The surface this nanobody covers is a helical patch on a DUF732 domain-containing protein from Oscillatoriales, where aliphatic and aromatic side chains lie alongside several acidic ones. All structures and outcomes here are computed rather than measured, from an assessment of each predicted interface.

Target sequence: MLKTSLACLSTSLVLCSLTPAYAQEFDTVLQELLTPEELQIHQQVGSQQAQQLGQNACNALAAGSSVEDFATEVAESLAQENLPQAQLQARGLYSGKVIAVGVALFCPDRFSQLQGL

Starting binder: QVQLQESGGGLVQPGGSLRLSCTASESLLSMVMVGWYRQISGKERELVARISSSGSIIDYSDSVKGRFTITRDNTKNTVYLQMNSLKRGDTAVYYCNAFHLSRDTIEEIWGQGTQVTVSS

Backbone model:
């Protein structure tokens, strides 16, 4: 039988579903790391989007993307417009935490690829 | 600094049992995921078993399912790996691993490893 609970098809960006236990654990851990400002960002992003971004981090690391480039793309995808420096910083920090929690829970063997952050 | 201390390794005959312990220097409640990896000589480290802080996630590699059991005791800040029906292929250095929430970061912590040798 298949050994993984996730099925990812390779022709384009693919949504992978999480089991309820993994989704809940991701949400709990992420919220414990966030500052009050980052929690406000998380409330706007939503748990499903954050979980998807965490899974996408694992896929990007598997494809050889740099963690800095991916983190920047995630922060920009969460922003709708050009923002003041402080707001961009907070979204960047939030994105970094989403990536770190996602890799730790979903693809822990790749956590060392986050070094230098 | 958080430290992980493994114990319980040793020499055992095929079919035997061992229990590994991993004790954290801080509360297990701050450890997102605690697990055991092993490194068979000449190979990369591989997951053996892991358990989340809540206990809601427990994963085993296929090679150990039904033979190994991971448990946690938060009052002793210790995670256990009960290894039954040991085989020669289980010979490896076993490492405790955790993801620790530290302030507003998450960090990976490894123990020093404990040798398990299955031999007659």

Numbering is sequential along each chain, without an antibody scheme. At the start, the binder's CDR2 hydrogen-bonds to target Tyr22 and Glu25, and its framework Tyr37 to target Asp109. CDR1 rests against target Val29 and Leu105, while CDR3 covers a mostly nonpolar area that includes target Leu33, Ala104 and Phe111. This binder is the first working design.

The first mutant changes aspartate 104 to tyrosine in CDR3, and its predicted affinity is on par with the working design. The aspartate only grazes target Leu33 and Lys97, whereas the ring lies against Leu33, Leu34 and Thr35. Binder Ile106 loses target Ala100 and Phe111, which may cancel the gain, and the swap is not kept.

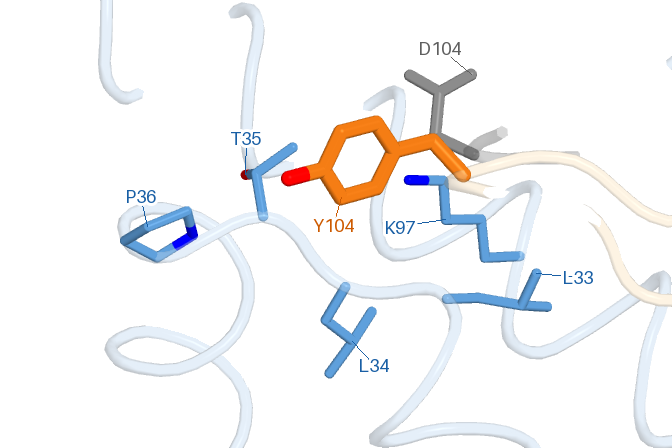
Aspartate 104 to tyrosine, with the old side chain gray, the new one orange, and target residues including Leu33, Leu34 and Thr35 blue. These views use one predicted model apiece and draw its polar contacts as dashes; a bond that most other predictions lack is treated as absent in the text.

Swapping serine 53 to asparagine in CDR2 and leucine 101 to proline in CDR3 leaves the modelled interface about as strong, and neither is kept. Asn53 still bonds to target Glu25, now through backbone, and Pro101 retains target Leu33 while giving up Glu32.

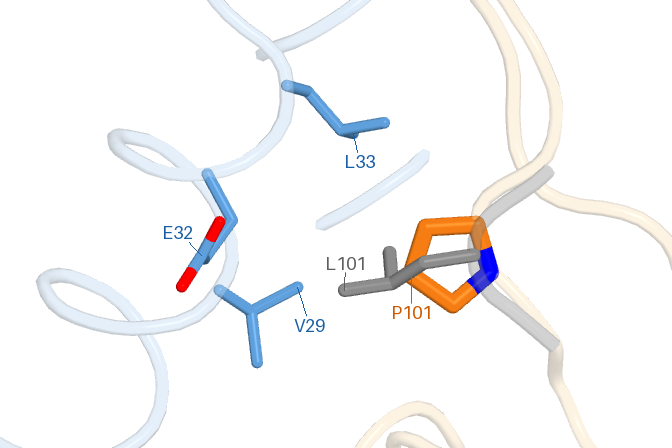
Leucine 101 to proline beside target Val29, Glu32 and Leu33.

The mutant with serine 53 to arginine, isoleucine 106 to leucine and glutamate 108 to aspartate looks like a better binder in the prediction, and becomes the working design. Arg53 trades a hydrogen bond to target Glu25 for a salt bridge with Glu32. In CDR3, position 106 moves from target Ala100 and Phe111 to Val101, while binder Asp108 stays on target Phe111. The charge pair is a plausible contributor, but no swap is isolated.

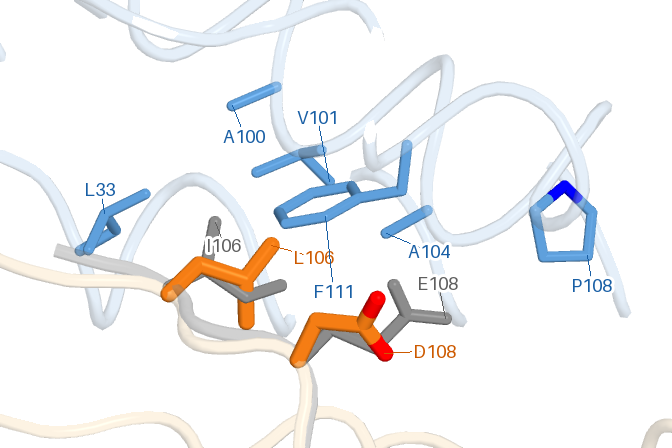
Isoleucine 106 to leucine and glutamate 108 to aspartate near target Ala100, Val101 and Phe111.

The binder bearing arginine 53 to proline and aspartate 59 to isoleucine is predicted to underperform the working design. Pro53 touches target Glu25 and Val29 but cannot pair with Glu32, and binder Ile59 cannot hydrogen-bond to target Tyr22. The pose shifts, and binder Tyr37 and Arg50 also lose hydrogen bonds, for which added CDR1 packing apparently fails to compensate.

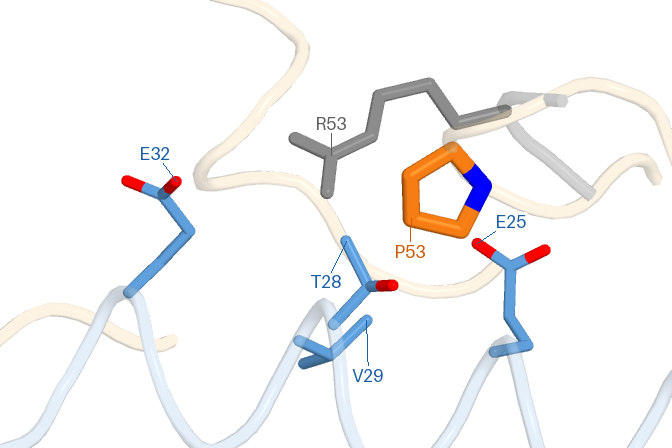
Arginine 53 to proline beside target Glu25, Val29 and Glu32.

The model suggests that serine 52 to isoleucine, isoleucine 57 to leucine and leucine 106 to threonine together leave affinity far lower than before. The old residues contact target Ala21, Tyr22 and Glu25 from CDR2, and target Val101 from CDR3. The mutant cannot be placed reliably, so contacts cannot identify the cause.

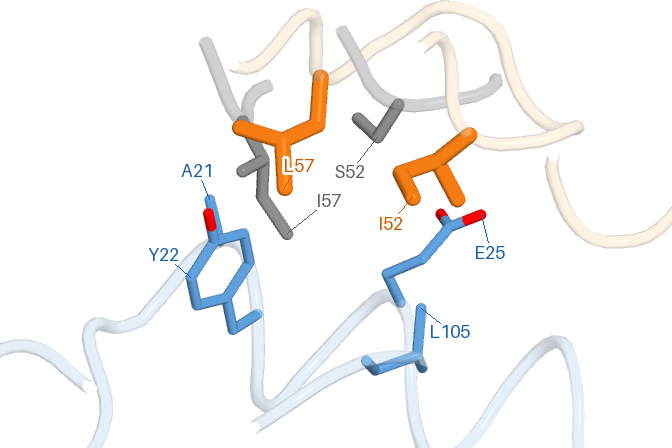
Isoleucine 57 to leucine and serine 52 to isoleucine near target Ala21, Tyr22 and Glu25.

With phenylalanine 99 to leucine and aspartate 108 to glutamate in CDR3, the computed association improves, and both swaps are carried forward. Leu99 covers the same target Ala104, Pro108 and Phe111 as the ring, and binder Glu108 keeps target Phe111. Nearby, binder Met33 settles onto target Leu105 and Pro108, and binder Arg50 exchanges hydrogen bonds for a salt bridge with target Asp109. The gain may come from this resettling.

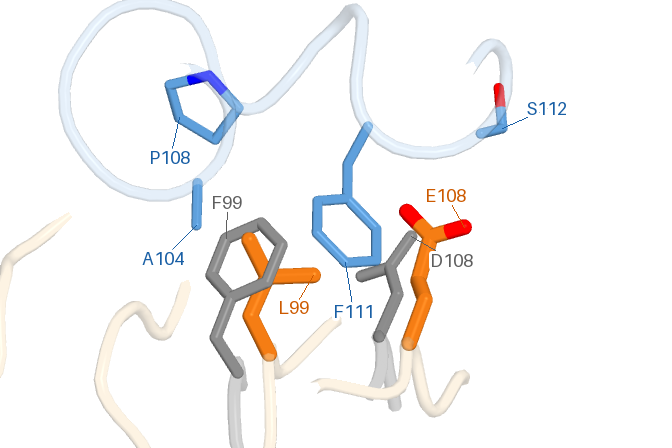
Phenylalanine 99 to leucine and aspartate 108 to glutamate near target Ala104, Pro108 and Phe111.

For isoleucine 57 to valine, aspartate 59 to leucine and leucine 101 to tyrosine, affinity in silico declines steeply. The binder adopts another pose, with position 57 leaving target Tyr22 and Leu105 for Gln24 and Glu25. Binder Leu59 takes over target Tyr22, and binder Tyr101 holds target Leu33 but not Glu32. Any of the three could be responsible.

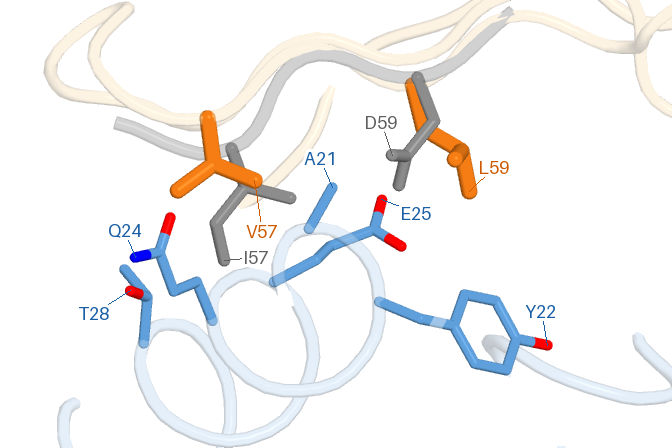
Isoleucine 57 to valine and aspartate 59 to leucine near target Tyr22, Gln24 and Glu25, with the old binder laid onto the new pose.

The model says that isoleucine 57 to threonine with threonine 105 to phenylalanine greatly weakens the interface. Thr57 keeps target Tyr22 but loses Leu105, while CDR3 position 105 only brushes target Leu33 either way. The smaller, more polar residue at 57 is therefore the likelier cause.

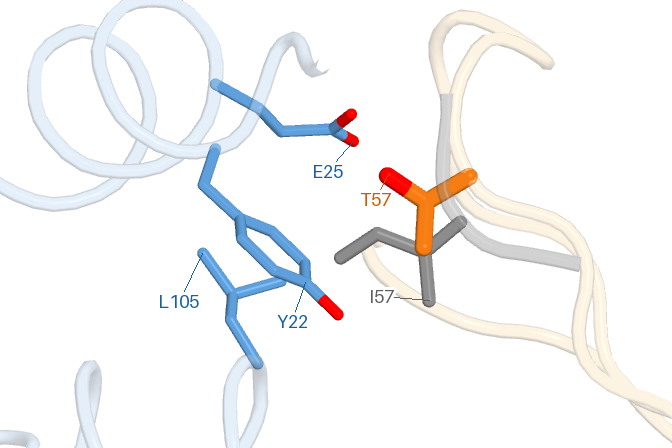
Isoleucine 57 to threonine beside target Tyr22, Glu25 and Leu105.

Isoleucine 57 to glutamate with threonine 105 to isoleucine looks like a worse binder in the model. Again position 57 retains target Tyr22 without Leu105, and binder position 105 stays peripheral. Binder Ser54 also loses its backbone hydrogen bond to target Glu25. A carboxylate probably suits this nonpolar spot poorly.

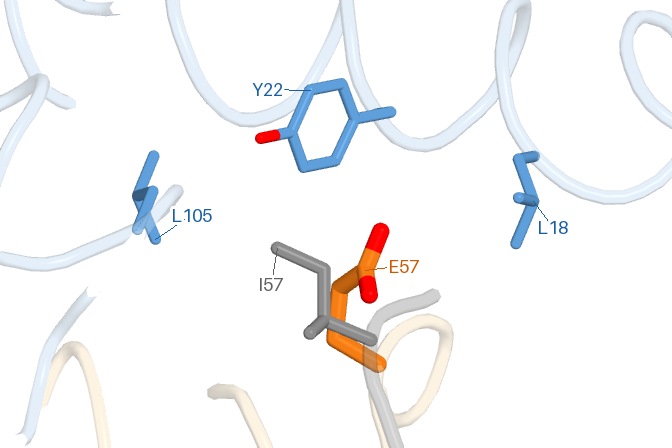
Isoleucine 57 to glutamate beside target Leu18, Tyr22 and Leu105.

The binder bearing valine 32 to lysine in CDR1 is computed to underperform. The lysine keeps the contact with target Val29 and adds a salt bridge to target Glu32. However, the pose shifts, and binder Tyr37 and Arg50 lose their bonds to target Asp109, so the new charge pair seems to cost more than it brings.

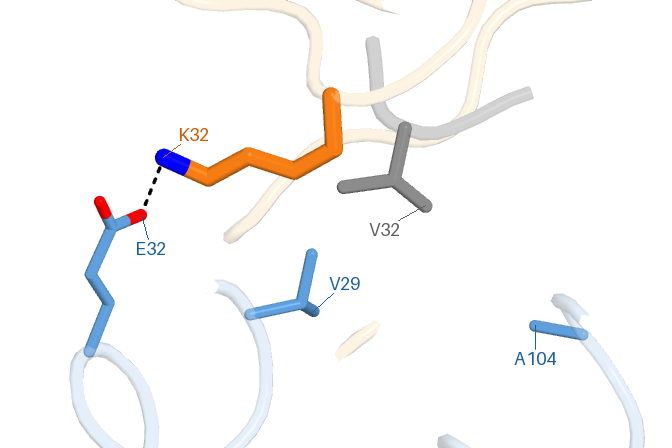
Valine 32 to lysine beside target Val29, Glu32 and Ala104.

Serine 54 to histidine with arginine 103 to valine leaves predicted affinity lower than before. His54 keeps the backbone bond to target Glu25 and reaches Thr28, but the serine hydroxyl's bond to Glu25 disappears. In CDR3, Val103 removes a positive charge near target Glu32. Either loss could matter on this acidic stretch.

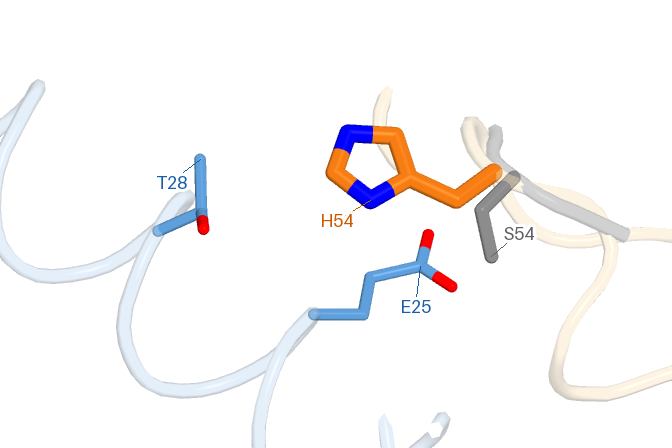
Serine 54 to histidine beside target Glu25 and Thr28.

With serine 56 to glycine in CDR2, the modelled association deteriorates. The serine rests on target Ala21 and hydrogen-bonds to Glu25, whereas glycine hardly reaches Ala21. Losing that bond, perhaps along with some loop rigidity, is a reasonable explanation while the neighbouring residues are unchanged.

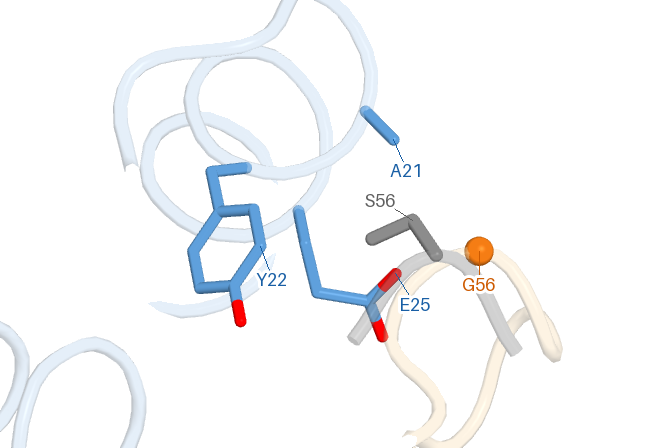
Serine 56 to glycine beside target Ala21, Tyr22 and Glu25.

For arginine 53 to serine with leucine 99 to histidine, computed affinity is level with the working design, which stays in place. Ser53 keeps the backbone bond to target Glu25 without the bridge to Glu32, and His99 holds target Pro108 and Phe111 without Ala104. In the shifted pose, new packing by binder Val32, Ser52 and Ile57 may make up the difference.

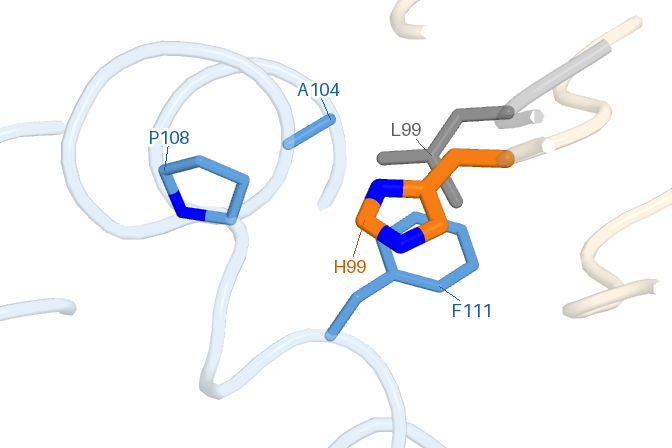
Leucine 99 to histidine beside target Ala104, Pro108 and Phe111.

The model says that serine 56 to glycine with isoleucine 57 to methionine preserves the strength of the interface, and the pair is not adopted. Gly56 again lacks the bond to target Glu25, but Met57 reaches that residue while retaining target Tyr22 and Leu105. Since the glycine alone is unfavorable, the long nonpolar methionine appears to compensate.

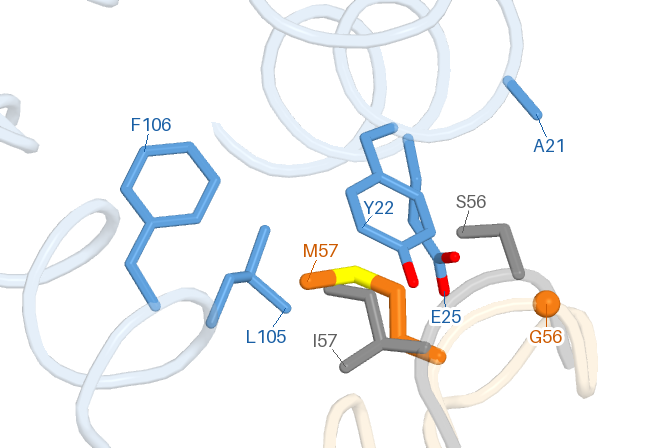
Isoleucine 57 to methionine and serine 56 to glycine near target Tyr22, Glu25 and Leu105.

Serine 56 to aspartate with isoleucine 57 to valine looks like a poorer binder in the prediction. Asp56 loses the hydrogen bond to target Glu25 and may repel it. The shorter Val57 touches target Ala21, Tyr22 and Glu25 but misses Leu105, and binder Arg50 gives up its salt bridge for hydrogen bonds.

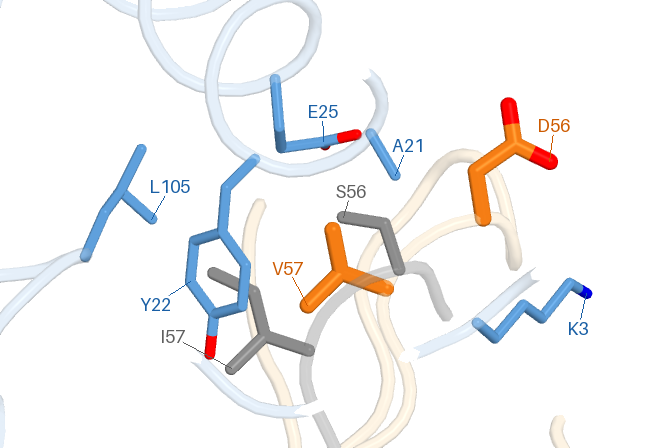
Isoleucine 57 to valine and serine 56 to aspartate near target Ala21, Tyr22, Glu25 and Leu105.

The binder bearing glycine 55 to proline is predicted to fall short of the working design. The glycine only skims target Glu25, and the proline makes no lasting contact. Its constrained backbone may reshape CDR2 and disturb the fit, since binder Met33 loses target Leu105 and Pro108, and binder Tyr37 its bond to target Asp109.

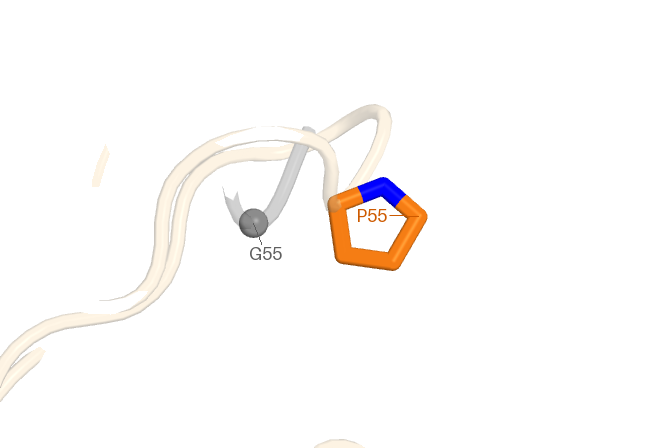
Glycine 55 to proline, with no target residue close enough to draw.

The model suggests that leucine 106 to isoleucine leaves affinity higher than before, and the swap joins the working design. Both isomers contact target Val101 and Phe111, but isoleucine reaches Leu33 in place of Ala100. Its branching probably fits this hydrophobic area better.

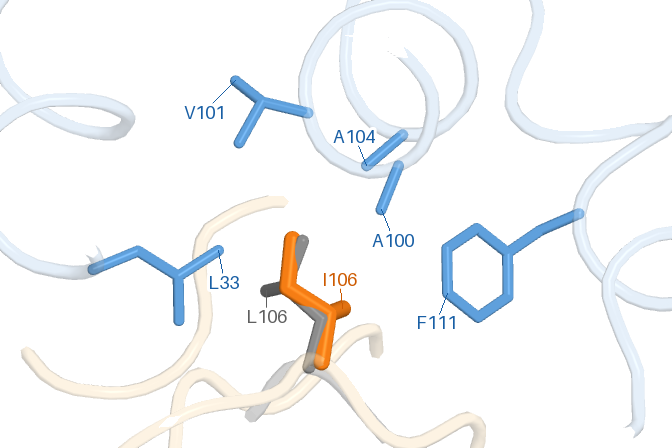
Leucine 106 to isoleucine beside target Leu33, Val101 and Phe111.

With arginine 50 to glycine in CDR2 and serine 102 to tyrosine in CDR3, the predicted association improves, and both are kept. Neither new residue contacts the target steadily, so the arginine's packing on target Pro108 and bridge to Asp109 vanish, as does the serine's faint touch on target Leu33. Instead, framework Tyr37 and Leu47 press against target Asp109, with the Tyr37 hydrogen bond moving to its backbone. Removing the arginine may let the framework approach, though neither swap is tested alone.

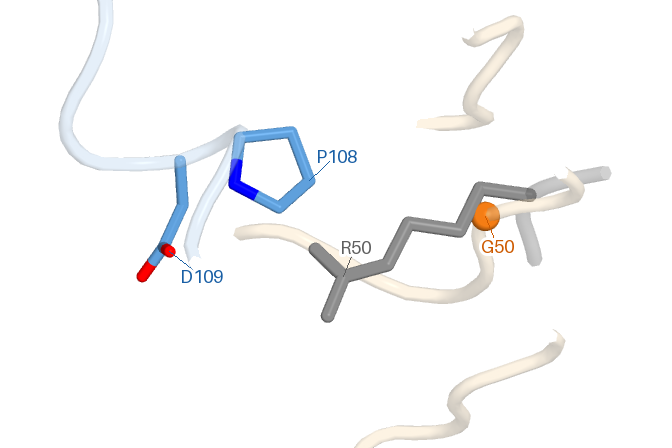
Arginine 50 to glycine beside target Pro108 and Asp109.

This mutant is the best design overall, predicted to bind far better than the start and with a confidently modelled interface. Its net changes are Gly50, Arg53, Leu99 and Tyr102, since positions 106 and 108 have reverted.

Final binder: QVQLQESGGGLVQPGGSLRLSCTASESLLSMVMVGWYRQISGKERELVAGISRSGSIIDYSDSVKGRFTITRDNTKNTVYLQMNSLKRGDTAVYYCNALHLYRDTIEEIWGQGTQVTVSS

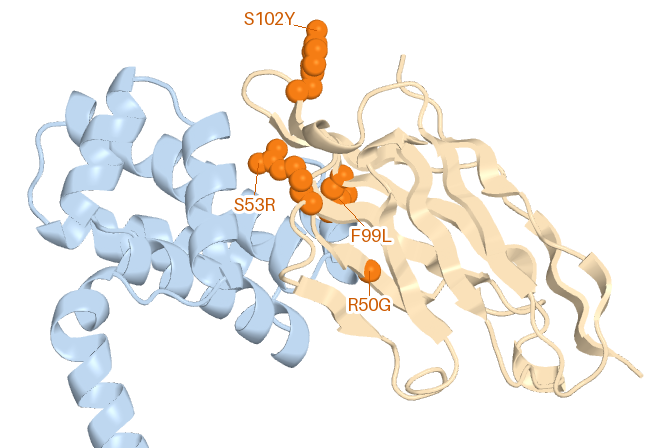
The whole final complex, with the target pale blue, the binder pale orange and side chains that differ from the start as orange spheres.

The predictions favor a CDR2 that surrounds target Glu25 with small hydrogen-bond donors, here Ser52, Ser54 and Ser56. Binder Arg53 adds a bridge to target Glu32, although one mutant holds level without it. Binder position 57 appears to need a nonpolar side chain spanning target Tyr22 and Leu105, as isoleucine and methionine do. In CDR3, aliphatic Leu99, Leu101 and Ile106 suit the area formed by target Leu33, Val101, Ala104, Pro108 and Phe111. Binder Val32 and Met33 extend that nonpolar cover, while framework Tyr37 and Leu47 engage target Asp109 without a salt bridge.

In the binder, the predictions argue against lysine at 32, proline at 55 and an uncompensated glycine at 56. Less directly, because the evidence comes from combined swaps, they also disfavor an acidic residue at 56 and a short or polar one at 57.